Researcher: The target is a nitrogen regulatory protein of the P-II family from Thermodesulfobacteriota: MDMYWVFYDAAYDEDVMETLEGCCVTGFTKWDRVLGKGPHAVPKMDNAVWPGYNCAVVVVALDEESAHLRASLLELRKKLGGRGMEIFRTGAERIEDEQV

The starting binder is a nanobody: EVQLLESGGGLVQAGDSLRLSCAASGRNTNSSAMGWFRQAPGKEREFVAAITGLLGKTYYADSVKGRFTISRDNAKNTVYLQMNSLKPEDTAIYYCAARRYYSGRNYGSEEKYDYWGQGTQVTVSS

Modelled complex:
Amino acid sequence: MDMYWVFYDAAYDEDVMETLEGCCVTGFTKWDRVLGKGPHAVPKMDNAVWPGYNCAVVVVALDEESAHLRASLLELRKKLGGRGMEIFRTGAERIEDEQV
Amino acid sequence: EVQLLESGGGLVQAGDSLRLSCAASGRNTNSSAMGWFRQAPGKEREFVAAITGLLGKTYYADSVKGRFTISRDNAKNTVYLQMNSLKPEDTAIYYCAARRYYSGRNYGSEEKYDYWGQGTQVTVSS
């Protein structure tokens, strides 16, 4: 299974969340306000010096769903102008309870 | 906090057009869903139209599809409802509403909207 991390400008939140629902994503973890700096951008620290903030969402997708989710997120980023949305994928394993 | 102020209501004849405006103040609402609801006397408030995030996707109740158009002017932080071919059954108080957060694709559920205007009266005579 794949774990997707999406970091995005908070202004994109409606569009990102609508896209996830369209992919029938059944589970996610979301941070409504995260602070940080991309390597080629000014910081977003939600203050007078560096205004603005991001959201972050994590989705774990099974292999058969992963390609559709990835394609949908890439299409969305293109429609939003290709900036302010970082998408990362890593392999993931769910840790289950040990059976006795 | 967000405040919403509707304007543009009035008395018109069947077949006429009106444009409603909803000016938003406070937080920027051009990145979240905004919509119009209406309530006729003695009836429950019903969904009319919504416009979503920065991509600006639009949704309409079946009763107004093809006659009404929702749009947004992000520079003015204002949402519009262009109402064409008005009918007596369109008579209602029209409310502007906005969501603070994404709460699902059901844009017709009034409980999903966190901010509401005071309403503007539209009366369509036969």

Where do they meet?

Modeller: Mainly along the target's acidic helix, from Ala10 to Glu21, and at neighbouring residues such as Lys79 and Leu80. Numbering is sequential along each chain, with no antibody scheme. All structures and binding outcomes here are computed, not measured.

Researcher: Would R99H, in the binder's CDR3, tighten or loosen the grip?

Modeller: Loosen it, by prediction. Binder Arg99 forms a salt bridge with target Glu14, while the histidine variant has no reliable pose. A shorter, mostly neutral side chain probably cannot keep that pairing. The parent, our best design so far, remains the starting sequence.

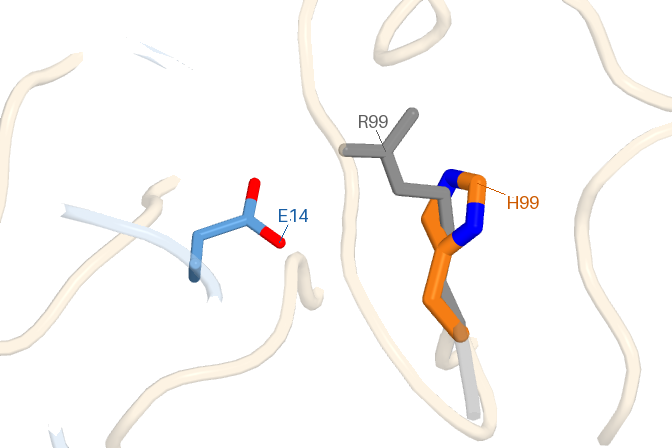
R99H is laid onto the parent's pose, with the old side chain gray, the new one orange and target Glu14 blue. Throughout, dashed lines are the polar contacts of just the one model drawn; the description keeps to bonds found in a majority of the models.

Researcher: True or false: G53R, in CDR2, changes binding very little.

Modeller: False; predicted binding deteriorates. Binder Gly53 only grazes target Glu14 and Asp15, and with arginine the complex becomes uncertain. The charge looks suitable, but the bulk may be awkward in this pose.

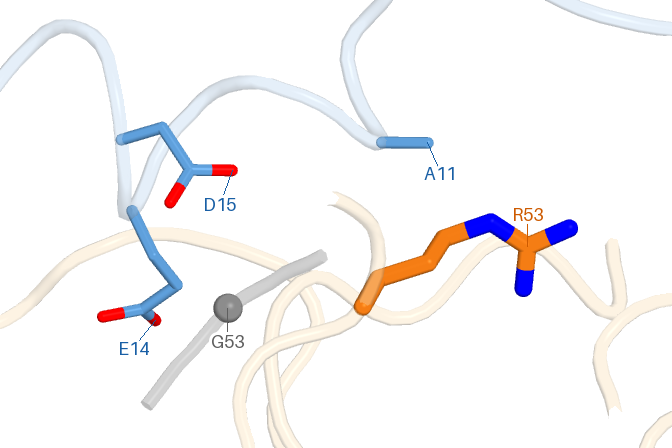
G53R is shown with target Ala11, Glu14 and Asp15.

Researcher: Does R99A/Y102I enhance binding?

Modeller: No, it sharply reduces predicted binding, leaving no dependable pose. It removes both the salt bridge from binder Arg99 and the CDR3 tyrosine that lies against target Glu14, Met17 and Glu18 and hydrogen-bonds to Glu21. This trial cannot apportion the cost.

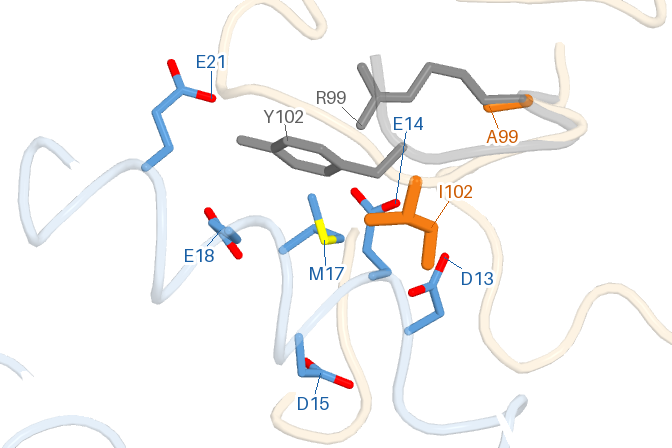
R99A/Y102I is laid onto the parent's pose beside target Glu14, Met17, Glu18 and Glu21.

Researcher: Can you tell me whether G53P damages the interface?

Modeller: Yes, predicted binding suffers greatly, and the binder cannot be placed reliably. The glycine makes little contact, so proline may instead be restricting a backbone shape that CDR2 needs.

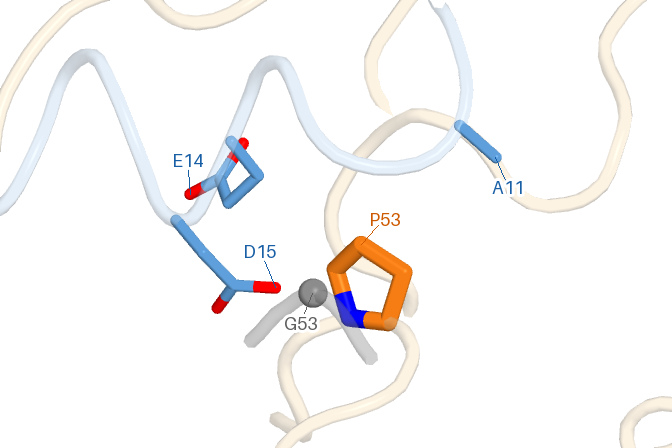
G53P is shown with target Ala11, Glu14 and Asp15.

Researcher: Would G53R/Y101H tighten or loosen the grip?

Modeller: Neither, by prediction, so the parent stays. In a shifted pose, binder Arg53 rests on target Ala11. Binder Tyr101 has no steady contact, whereas histidine meets target Asp13, Asp32 and Tyr53, hydrogen-bonding to the last two. Since G53R alone fares worse, the histidine appears to compensate.

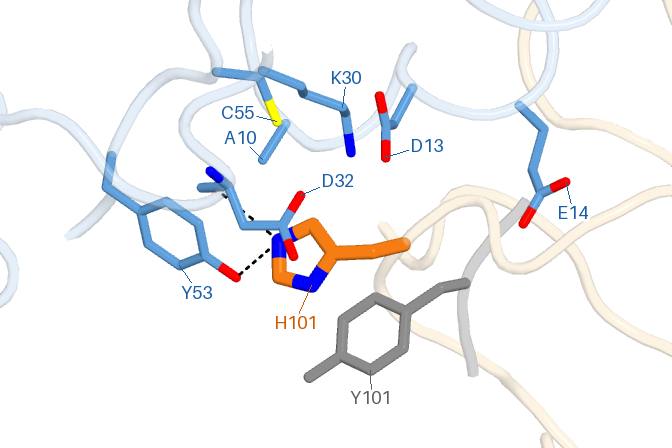
Y101H is shown with target Asp13, Asp32 and Tyr53.

Researcher: True or false: L54G, in CDR2, changes binding very little.

Modeller: False; predicted binding improves greatly, making this the new parent. The leucine lies against target Ala11 and Tyr12. Glycine gives that up, keeps the backbone hydrogen bond to target Asp15 and adds one to Ala11's backbone, probably because the loop can approach more closely. Elsewhere, binder Arg27 gains a salt bridge with target Asp46, while CDR3 loses some helix contacts.

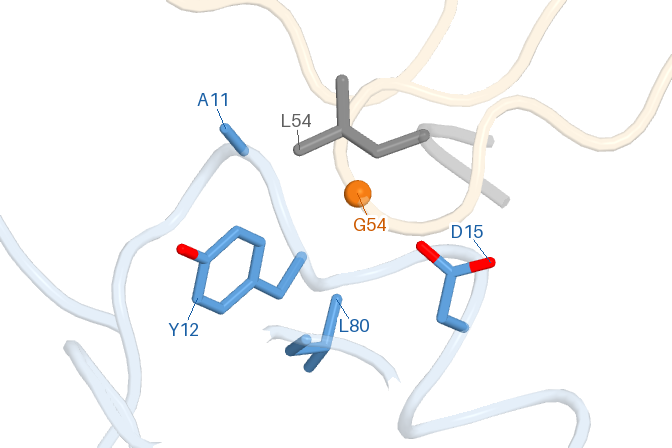
L54G is shown with target Ala11, Tyr12, Asp15 and Leu80.

Researcher: Does S32N, in CDR1, enhance binding?

Modeller: No, modelled binding falls steeply, with no trustworthy pose. Binder Ser32 sits against target Glu14 and hydrogen-bonds to it. Asparagine can also donate hydrogen bonds, but may be too large here.

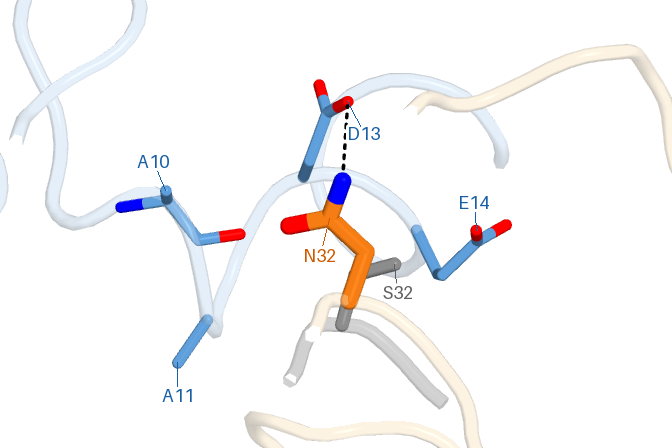
S32N is shown with target Ala11, Asp13 and Glu14.

Researcher: Does S32D damage the interface?

Modeller: Yes, binding is expected to suffer badly, and the pose is again uncertain. Aspartate replaces the hydroxyl that bonds to target Glu14 with a negative charge, which the acidic helix probably repels.

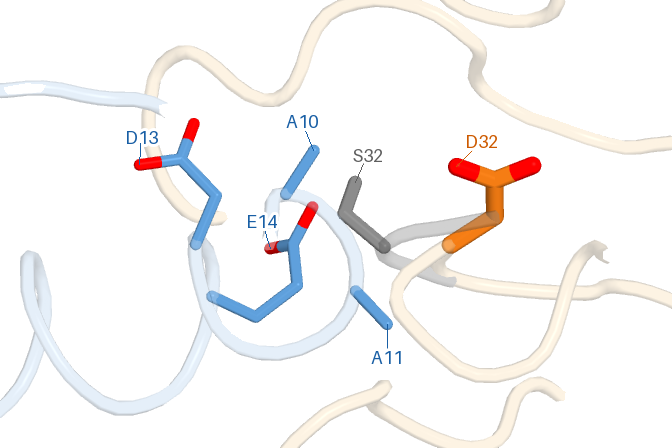
S32D is laid onto the parent's pose beside target Asp13 and Glu14.

Researcher: Would Y101A tighten or loosen the grip?

Modeller: Loosen it greatly, in the prediction. In this parent, binder Tyr101 lies against target Asp32, Tyr53 and Cys55, hydrogen-bonding to Tyr53 and the Asp32 backbone. Alanine only touches Asp32, which suggests that the ring's reach and polar group matter. Binder Arg27 also loses its salt bridge.

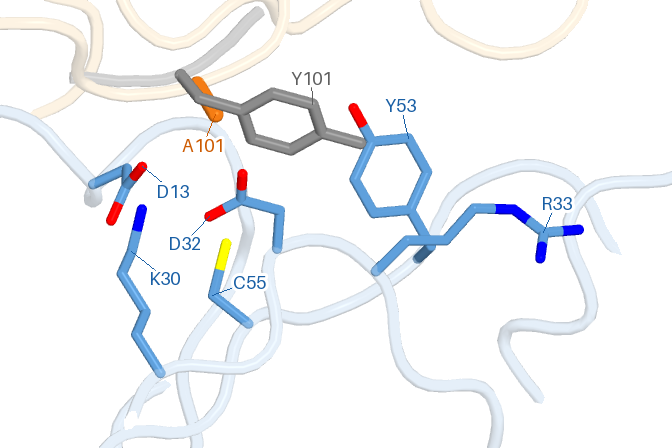
Y101A is shown with target Asp32, Tyr53 and Cys55.

Researcher: True or false: S31R, in CDR1, changes binding very little.

Modeller: False; computed binding deteriorates sharply. Serine and arginine both merely brush target Ala11, so local contacts don't explain it. Nearby, binder Arg27 trades its salt bridge with target Asp46 for a hydrogen bond to that residue's backbone, though the cost of this is unclear.

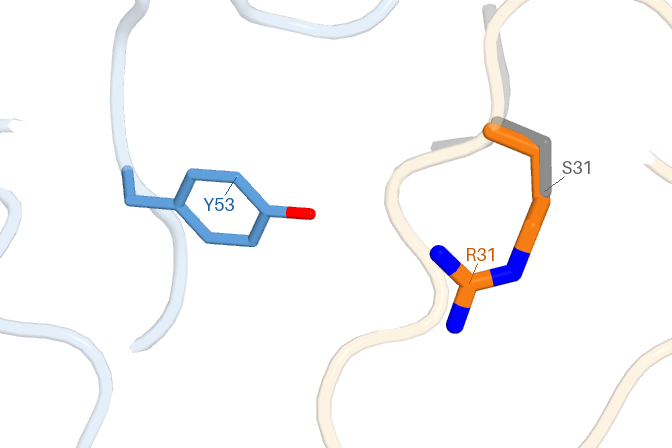
S31R is shown with target Tyr53.

Researcher: Does K57Y, in CDR2, enhance binding?

Modeller: No, it greatly reduces predicted binding, and no convincing pose emerges. Binder Lys57 forms a salt bridge with target Glu18, so the missing positive charge is a likely cause.

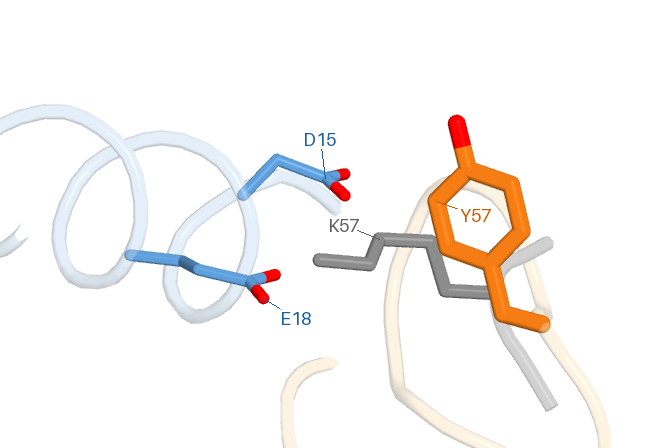
K57Y is shown with target Asp15 and Glu18.

Researcher: Can you tell me whether S31F/Y101H damages the interface?

Modeller: No, it is predicted to benefit binding, and both substitutions join the parent. Binder Phe31, like serine, hardly reaches target Ala11. Binder His101 keeps the contacts with target Asp32 and Tyr53 and the hydrogen bond to Tyr53, but gives up Cys55 and the bond to Asp32's backbone. Binder Arg105 gains a hydrogen bond to target Glu18's backbone, while CDR1 loses some contacts. These changes don't clearly explain the gain, and neither substitution can take sole credit.

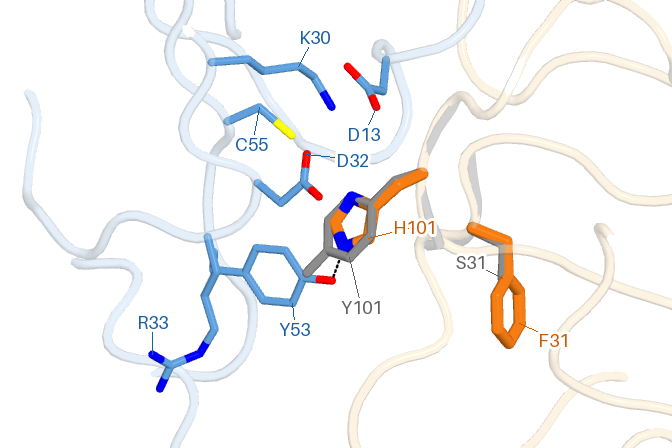
S31F/Y101H is shown with target Asp32, Tyr53 and Cys55.

Researcher: Would R27S/L55G tighten or loosen the grip?

Modeller: The predicted grip is far looser. Binder Arg27 contacts target Asp46 and Asn47, whereas serine finds no steady partner. Binder Leu55 nestles against target Asp15, Leu76, Lys79 and Leu80, whereas glycine only skims Asp15. Uncovering that largely hydrophobic patch may contribute, but the two effects are not separated.

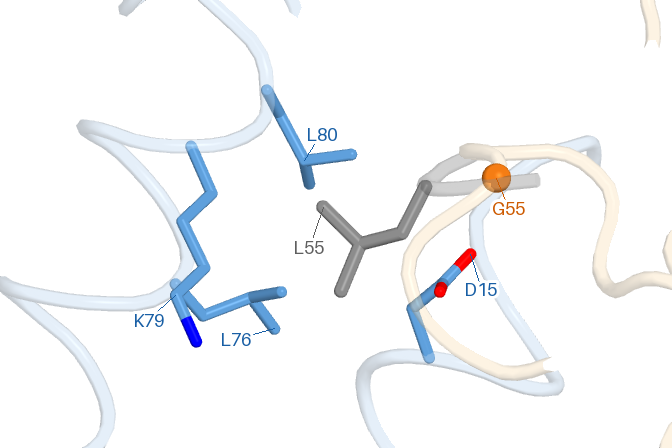
L55G is shown with target Asp15, Leu76, Lys79 and Leu80.

Researcher: True or false: S32P/G54Y changes binding very little.

Modeller: False; modelled binding deteriorates severely. Binder Pro32 touches target Asp13 and Glu14 but lacks serine's hydrogen bond. Binder Tyr54 reaches target Tyr12 and Leu80 but loses glycine's backbone bond to Ala11. Either loss could matter.

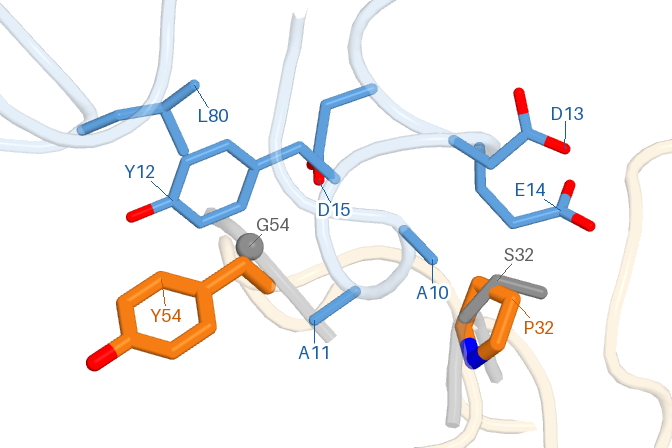
S32P/G54Y is shown with target Ala11, Tyr12, Glu14 and Leu80.

Researcher: Does L55F enhance binding?

Modeller: No, it reduces predicted binding. Phenylalanine keeps the backbone hydrogen bond to target Asp15, but of leucine's packing partners it retains only Lys79. The flat ring probably fits beside target Leu76 and Leu80 less well than a branched chain does.

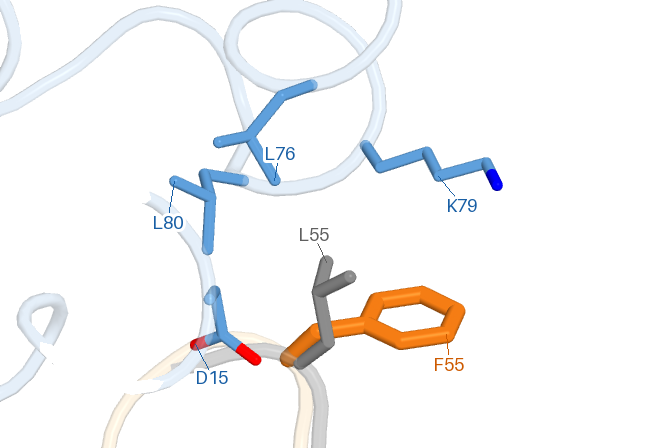
L55F is shown with target Asp15, Leu76, Lys79 and Leu80.

Researcher: Does G54R/H101T damage the interface?

Modeller: Yes, computed binding suffers heavily. Binder Arg54 meets target Tyr12 and Leu80 but loses the backbone bond to Ala11. Binder Thr101 keeps histidine's contact with target Asp32 but no longer reaches Tyr53. Both substitutions may contribute.

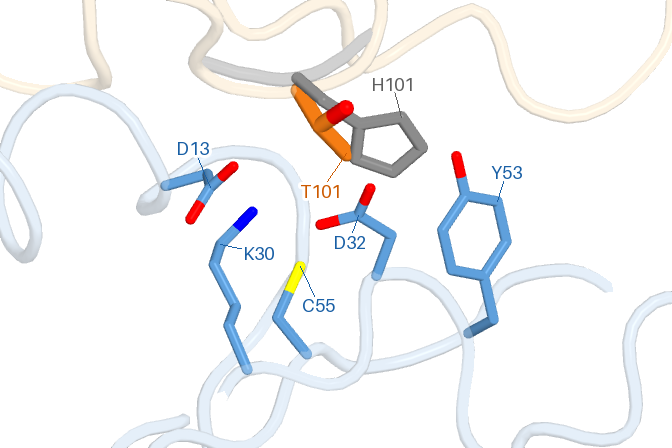
H101T is shown with target Asp32, Tyr53 and Cys55.

Researcher: Would G54L tighten or loosen the grip?

Modeller: Loosen it greatly, by prediction. The restored leucine lies against target Tyr12 and Leu80, but the backbone bond to Ala11 disappears. Binder Thr52 loses its hydrogen bond to target Asp15, and binder Leu55 leaves target Leu76. The same losses accompany tyrosine and arginine at this position, suggesting that bulk props CDR2 away from the helix.

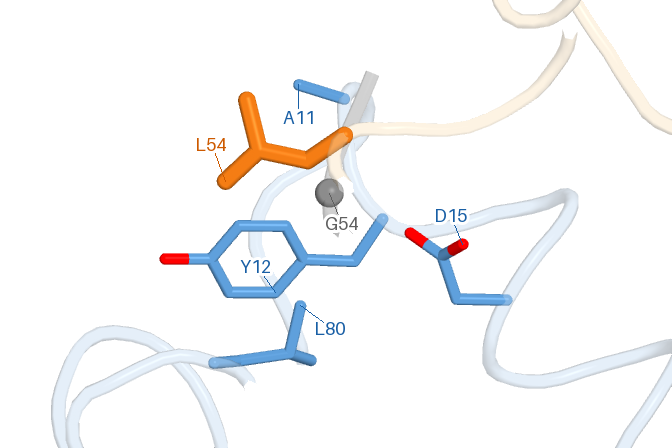
G54L is shown with target Ala11, Tyr12, Asp15 and Leu80.

Researcher: Which design comes out best?

Modeller: The one carrying S31F/L54G/Y101H, which has a confidently modelled interface and far better predicted binding than the start: EVQLLESGGGLVQAGDSLRLSCAASGRNTNFSAMGWFRQAPGKEREFVAAITGGLGKTYYADSVKGRFTISRDNAKNTVYLQMNSLKPEDTAIYYCAARRHYSGRNYGSEEKYDYWGQGTQVTVSS

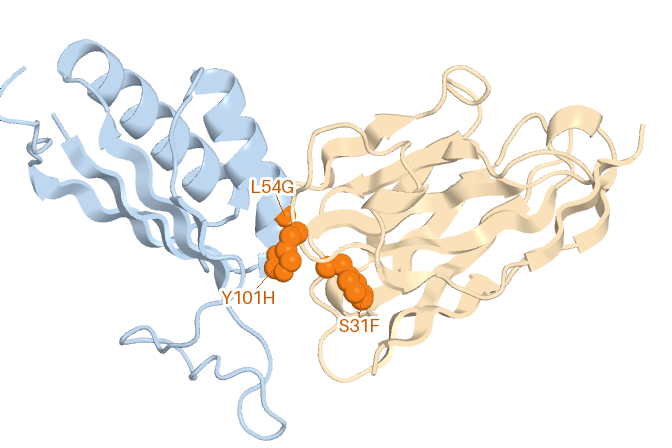
The final complex shows the target in pale blue and the binder in pale orange, with side chains that differ from the start as orange spheres.

Researcher: What does this target want from a binder?

Modeller: The predictions favor positive charges and hydrogen-bond donors placed precisely along the acidic helix. Binder Arg99 and the small Ser32 engage target Glu14, and binder Lys57 pairs with target Glu18. Binder Tyr59, Tyr102, Arg105 and Tyr107 extend that network, though no trial isolates them.

In the binder's CDR2, they favor glycine at 53 and especially 54, where the backbone bonds to the helix, followed by leucine at 55 to cover target Leu76 and Leu80. At binder position 101, they favor a ring that can hydrogen-bond to target Tyr53, either histidine or tyrosine. Binder Phe31 is supported only together with His101.

On the binder, they argue against bulk at 54, proline at 53, asparagine or aspartate at 32, phenylalanine at 55 and trimming the ring at 101. Positive charge alone is not enough, even against this acidic site: arginine by itself at binder position 31 or 53 lowers predicted binding.